Side chain replacements in a nanobody against a Flavobacteriaceae histidine kinase

A phenylalanine on one of the target's helices is the landmark of this site, a hydrophobic ring on a surface that also offers glutamates, lysines and histidines. The target is a histidine kinase from Flavobacteriaceae, possibly just one domain of it, and the binder is a 120-residue nanobody.

Target sequence: MTEQPNLSYIHQLSGGDKNFEEKLLIVLKHELPEEITQYRKNLKKKEFDAASSNIHKIKHKISILGLEKSYKVAEAYEDELREGNDDRAREFEEILRTMLAFIQQT

Starting nanobody: QVQLQESGGGLVQPGGSLRLSCAASGFTFSDNSMYWVRQAPEKGLEWVSTISYSGKIIYYKDSVKGRFTVSRDNAKNTLYLQMNSLKPEDAAQYYCATIVRLGGRLGPYRGQGTQVTVSS

All structures and binding outcomes here are computed, and none is measured. Residues are numbered sequentially along each chain, without an antibody numbering scheme.

In the starting model, the nanobody's Tyr35 and Trp47 lie against that phenylalanine, target Phe20. CDR2 covers the target from Ile26 to Glu35, Asp31 of CDR1 meets target His56 and Lys57, and CDR3 reaches from target Tyr9 and Leu13 across to Glu68 and Tyr71. Each step makes one replacement in the working design, meaning the best so far, and is judged against it.

Step 1. Asp31Asn is predicted to bind about as well as the start, so Asp31 stays. In CDR1, the aspartate hydrogen bonds to target His56 and forms a salt bridge with Lys57. Asparagine, similar in shape but neutral, keeps the hydrogen bond and trades the salt bridge for contact with target His60. The charge here seems dispensable, at least in this design.

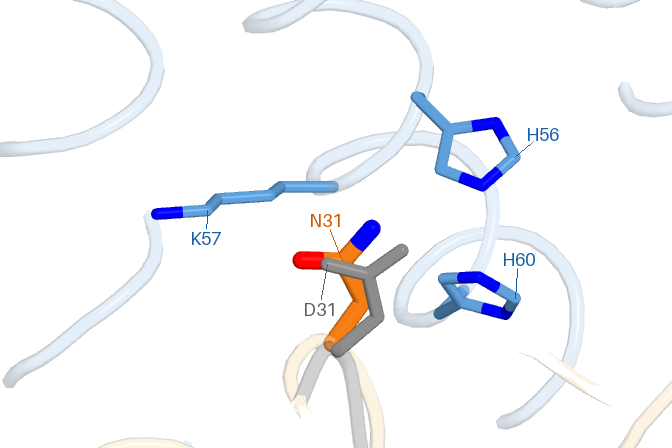
Asp31Asn with target His56, Lys57 and His60, showing the old side chain in gray, the new one in orange and target residues in blue. Throughout, dashed lines are the polar contacts of just the one model drawn; the description keeps to bonds found in a majority of the models.

Step 2. With Asn32Tyr, the nanobody is predicted to bind far better, and this becomes the working design. The CDR1 asparagine only grazes target His60, whereas tyrosine rests against it. The likely reason for the gain is that a large, flat ring fills space beside the histidine that a short amide leaves open.

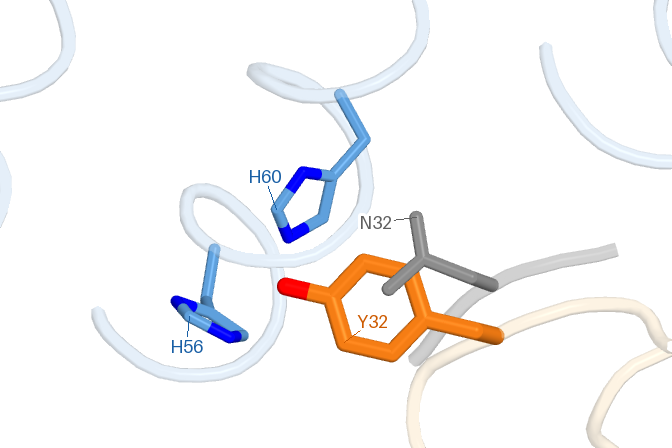
Asn32Tyr beside target His56 and His60.

Step 3. Tyr53Leu is predicted to bind far worse and is dropped. This CDR2 tyrosine lies along target Glu31, Glu35 and Lys57 and hydrogen bonds to Glu35. Leucine scarcely reaches Glu31 and Lys61, the nanobody shifts, and its Asp31 loses the salt bridge to target Lys57. A plain hydrocarbon is probably a poor match for such a charged patch.

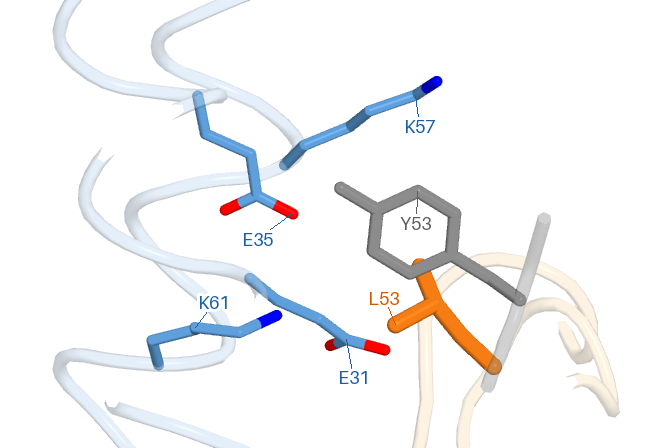
Tyr53Leu among target Glu31, Glu35, Lys57 and Lys61.

Step 4. Tyr53Arg gives a variant that is predicted to bind worse, so tyrosine stays. Arginine covers the same target residues and forms salt bridges with Glu31 and Glu35, but it also brings its positive charge close to target Lys61. That repulsion may offset the new pairing, and the hydrogen bond from binder Asp31 to target His56 is lost as well.

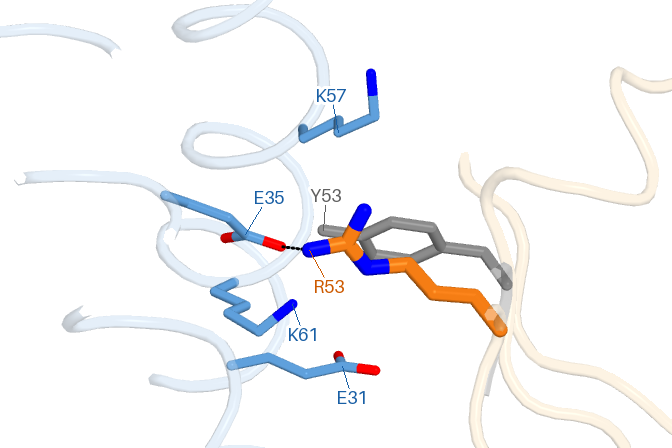
Tyr53Arg with target Glu31, Glu35, Lys57 and Lys61.

Step 5. Ile57Tyr is predicted to bind better and is carried forward. Isoleucine at this CDR2 position already touches target His30 and Glu31. Tyrosine keeps those contacts and extends to Glu34, with which it forms a hydrogen bond, while the neighboring binder Lys56 gains a salt bridge to the same glutamate. Longer reach and a polar tip appear to suit this acidic stretch of helix.

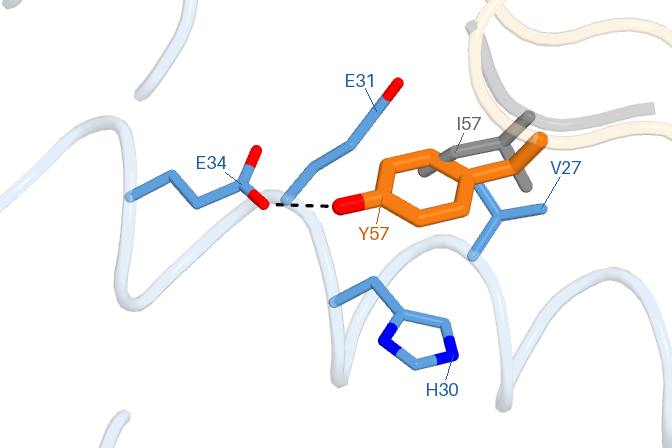
Ile57Tyr alongside target Val27, His30, Glu31 and Glu34.

Step 6. The Tyr53Lys variant is predicted to bind worse and is set aside. Lysine makes a salt bridge with target Glu35 in place of tyrosine's hydrogen bond and still touches Glu31, but it loses target Lys57 and sits near the like charge of Lys61. As with arginine, binder Asp31 lets go of target His56. Nearby glutamates do not seem enough to make a positive charge pay here.

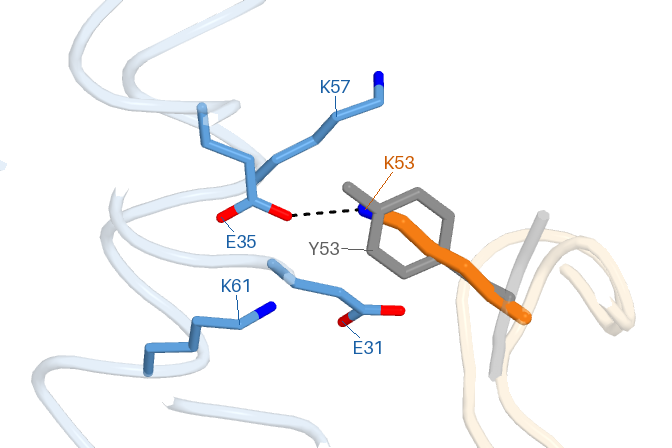
Tyr53Lys and the target's Glu31, Glu35, Lys57 and Lys61.

Step 7. After Ile99Leu, the design is predicted to bind far worse, and isoleucine is retained. In CDR3, Ile99 contacts target Tyr9 and Leu13 and makes a backbone hydrogen bond to His60. Leucine touches Leu13 and Ile64 and lacks that bond, and binder Leu106 and Gly107 lose their backbone hydrogen bonds to target Tyr9. The side chains are isomers, so moving the branch point may be enough to disturb the loop.

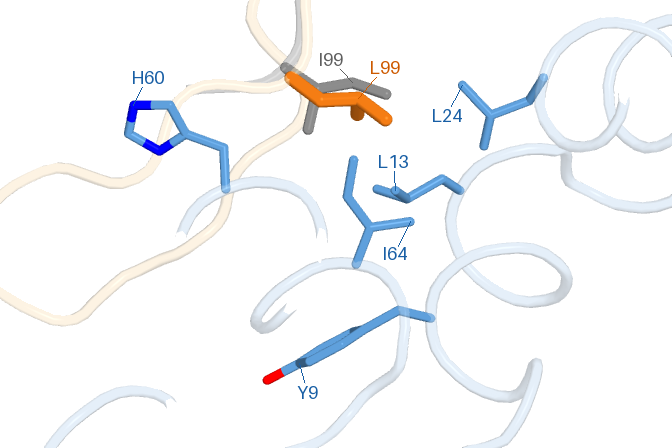
Ile99Leu with target Tyr9, Leu13, Leu24, His60 and Ile64.

Step 8. Arg101Phe is predicted to bind far worse and is not kept. This CDR3 arginine hydrogen bonds to target Ser63, pairs with Glu68 and lies against Tyr71. Phenylalanine meets Tyr71 and Lys72 but has no polar group to offer. The nanobody also moves, drawing its Trp47 off target Asn19 and Lys23, so the cost probably extends beyond the local bonds.

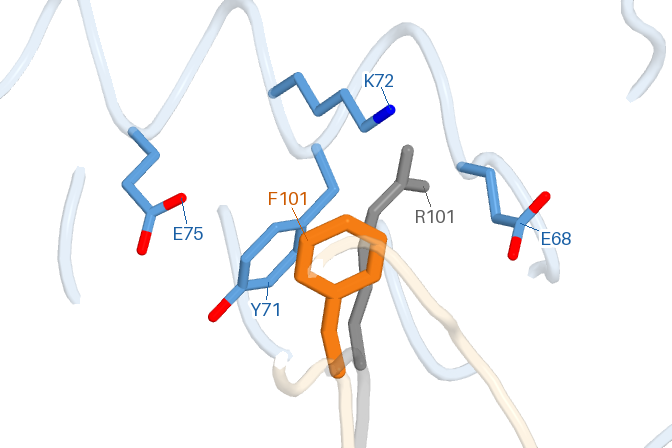
Arg101Phe with target Glu68, Tyr71, Lys72 and Glu75, the old binder being superimposed on the new pose.

Step 9. With Pro108Leu, the nanobody is predicted to bind far better, and the replacement joins the working design. Proline, late in CDR3, touches target Leu13, while leucine reaches Phe20. The gain comes even though target Tyr9 loses its contact with binder Ile99 and its hydrogen bonds to the backbone of Leu106 and Gly107. Freeing the loop from proline's rigid ring may matter more than the particular contact gained.

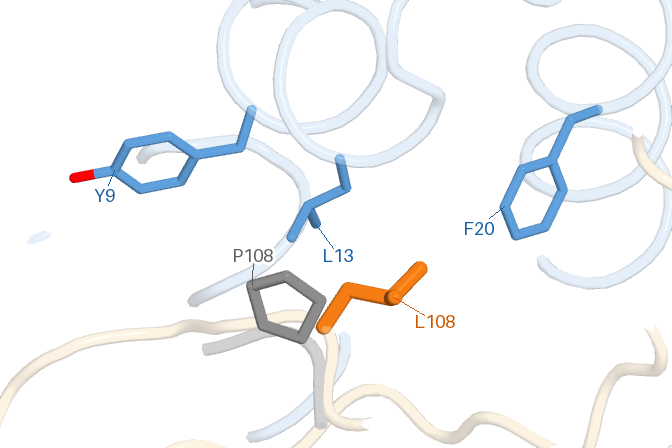
Pro108Leu near target Tyr9, Leu13 and Phe20.

Step 10. Tyr59Asn is predicted to bind far worse, leaving the working design unchanged. The CDR2 tyrosine spreads over target Lys23, Ile26 and Val27 and hydrogen bonds to His30. Asparagine keeps only a faint contact with Lys23, and binder Trp47 loses its backbone hydrogen bond to target Asp17. The small amide presumably cannot cover this largely nonpolar strip of helix.

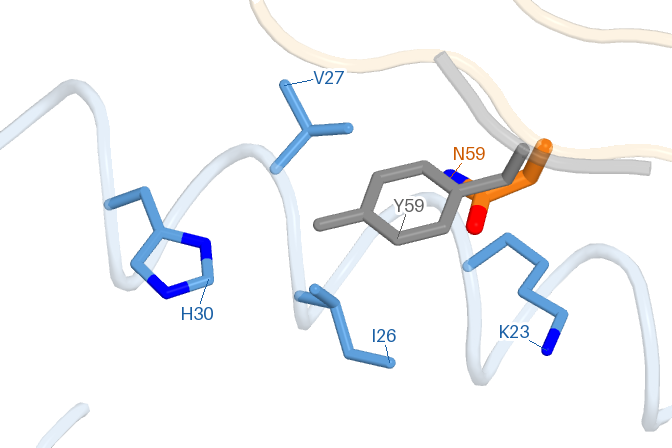
Tyr59Asn beside target Lys23, Ile26, Val27 and His30.

Step 11. A design carrying Tyr53Ser is predicted to bind worse and is dropped. Serine hydrogen bonds to target Glu31 but gives up the bond to Glu35 and the ring's contact with Glu31 and Lys57. Like arginine and lysine, it keeps a polar link to a glutamate, which may be why all three cost less than leucine, although the working design has changed along the way.

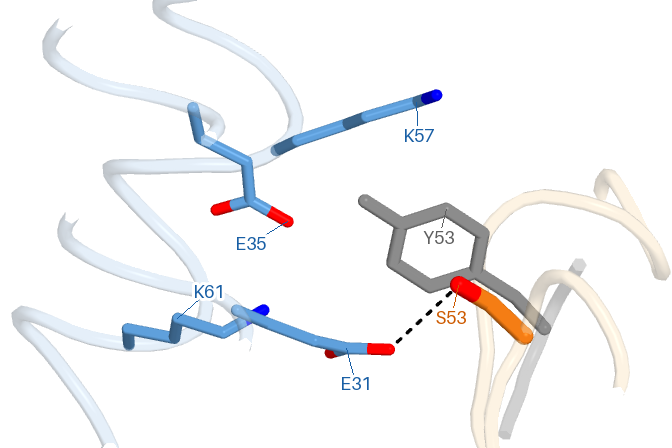
Tyr53Ser among target Glu31, Glu35, Lys57 and Lys61.

Step 12. Leu106Tyr is predicted to bind far worse, so leucine remains. This CDR3 leucine nestles among target Tyr9, Leu13, Ser63 and Ile64. Tyrosine instead lies by His60 and Ser63 and hydrogen bonds to His60, while binder Ile99 loses its own backbone bond to that histidine. The ring probably fits the hydrophobic patch badly, and its new bond merely replaces an existing one.

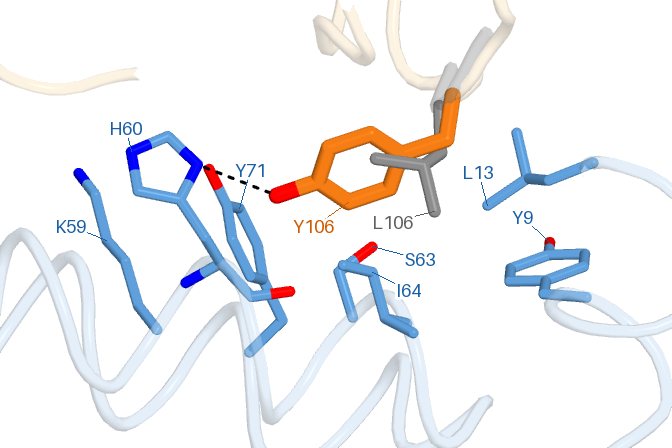
Leu106Tyr with target Tyr9, Leu13, Lys59, His60, Ser63, Ile64 and Tyr71.

Step 13. Leu108Gln leaves predicted binding essentially unchanged, and the working design keeps leucine. Glutamine exchanges the contact with target Phe20 for a hydrogen bond to the backbone of target Leu13. Either interaction may serve, and the tie also fits the idea that much of the gain in step 9 comes from removing proline.

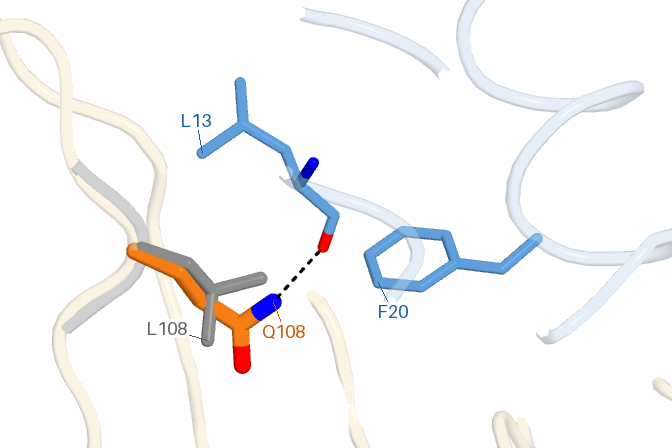
Leu108Gln next to target Leu13 and Phe20.

Step 14. The Arg101Ser variant is predicted to bind far worse and is discarded. Serine only brushes target His60, Ser63 and Tyr71, so arginine's hydrogen bond to Ser63, salt bridge with Glu68 and close contact with Tyr71 all go. Polarity seems of little use here without the length to reach a partner.

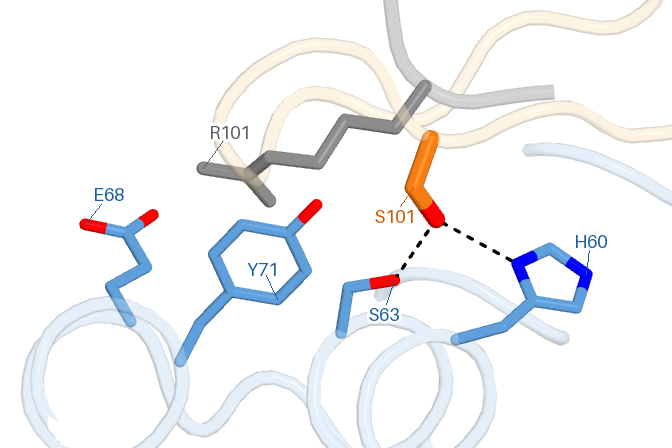
Arg101Ser with target His60, Ser63, Glu68 and Tyr71.

Step 15. Ile99Leu, now in the design containing Leu108, is again predicted to bind far worse and is not adopted. This time leucine preserves isoleucine's contacts with target Leu13 and Leu24 and the backbone bond to His60, and it adds Ile64. Elsewhere, binder Tyr57 and Leu106 lose close contact with target Glu34 and Ser63, respectively. These modest changes do not explain so large a drop.

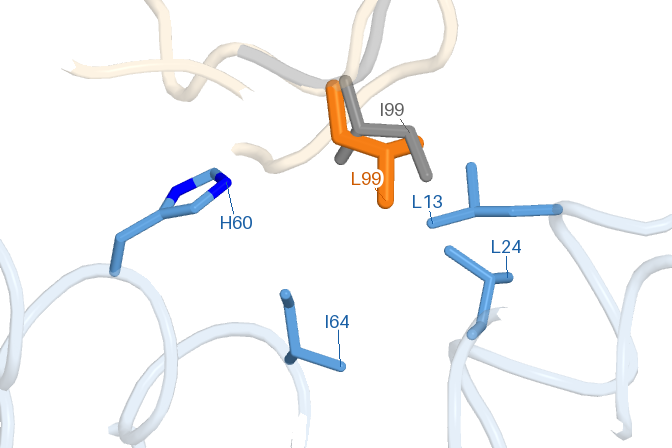
Ile99Leu among target Leu13, Leu24, His60 and Ile64.

Step 16. With Ser33Arg, the nanobody is predicted to bind far worse, and serine stays. This CDR1 serine sits just within reach of target Val27 and Glu31. The arginine variant cannot be placed reliably on the target, so its contacts are unknown. Lack of room for a long side chain is one plausible cause.

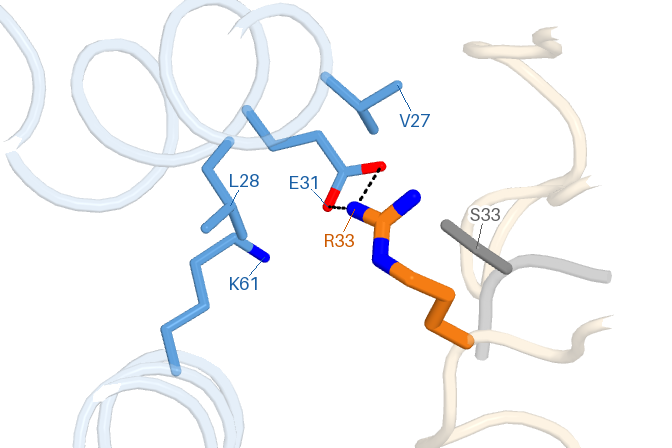
Ser33Arg with target Val27, Leu28, Glu31 and Lys61.

Step 17. Ile99Trp is predicted to bind far worse and is left behind. Tryptophan reaches target Tyr9, Ile10, Leu13 and Ile64, but loses Leu24 and the backbone bond to His60. Farther away, binder Trp47 parts from target Asp17 and Asn19, and binder Tyr59 from target Lys23. The bulky ring may gain its local contacts at the expense of the fit elsewhere.

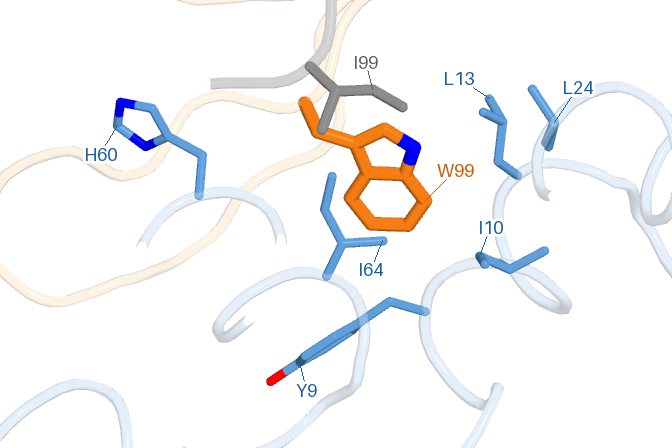
Ile99Trp with target Tyr9, Ile10, Leu13, Leu24, His60 and Ile64.

Step 18. Arg101Met yields a design predicted to bind worse, so arginine is kept. Methionine still lies against target Tyr71 but forms neither the hydrogen bond to Ser63 nor the salt bridge with Glu68. Its long, flexible chain resembles arginine's stem, which may explain why it costs less than rigid phenylalanine or short serine.

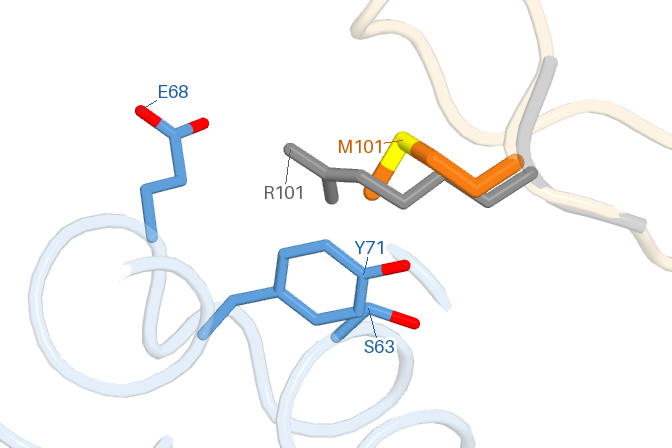
Arg101Met beside target Ser63, Glu68 and Tyr71.

The best design overall is Asn32Tyr + Ile57Tyr + Pro108Leu. It is predicted to bind far better than the start, and its interface is modelled with confidence.

Final nanobody: QVQLQESGGGLVQPGGSLRLSCAASGFTFSDYSMYWVRQAPEKGLEWVSTISYSGKYIYYKDSVKGRFTVSRDNAKNTLYLQMNSLKPEDAAQYYCATIVRLGGRLGLYRGQGTQVTVSS

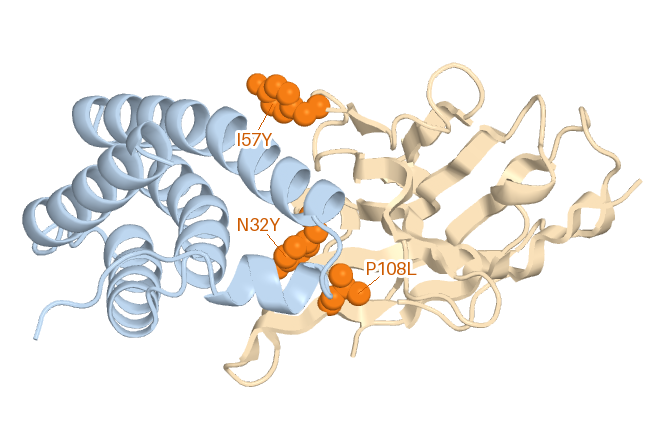
The whole final complex, with the target in pale blue, the nanobody in pale orange and its changed side chains Tyr32, Tyr57 and Leu108 as orange spheres.

For this target, the predictions favor tyrosines in CDR1 and CDR2. Binder Tyr32 rests on target His60, Tyr53 bonds to Glu35 within a patch of mixed charge, Tyr57 reaches Glu34, and Tyr59 covers Ile26 and Val27. A broad ring with a polar tip seems well suited to these helical faces. Binder Tyr35 and Trp47 contact target Phe20 in both the starting and final models, though neither is tested by replacement.

In CDR3, the predictions favor isoleucine at 99 and leucine at 106 against the hydrophobic patch around target Leu13, and arginine at 101 to span target Ser63, Glu68 and Tyr71. Binder position 108 accepts leucine or glutamine in preference to proline, and position 31 tolerates aspartate or asparagine.

The predictions argue against leucine, serine or a positive charge at binder position 53, a small amide at 59, arginine at 33, the bulky rings tried at 99 and 106, and the neutral side chains tried at 101. Even a conservative swap deserves caution, since leucine for Ile99 is predicted to bind far worse in both designs that receive it.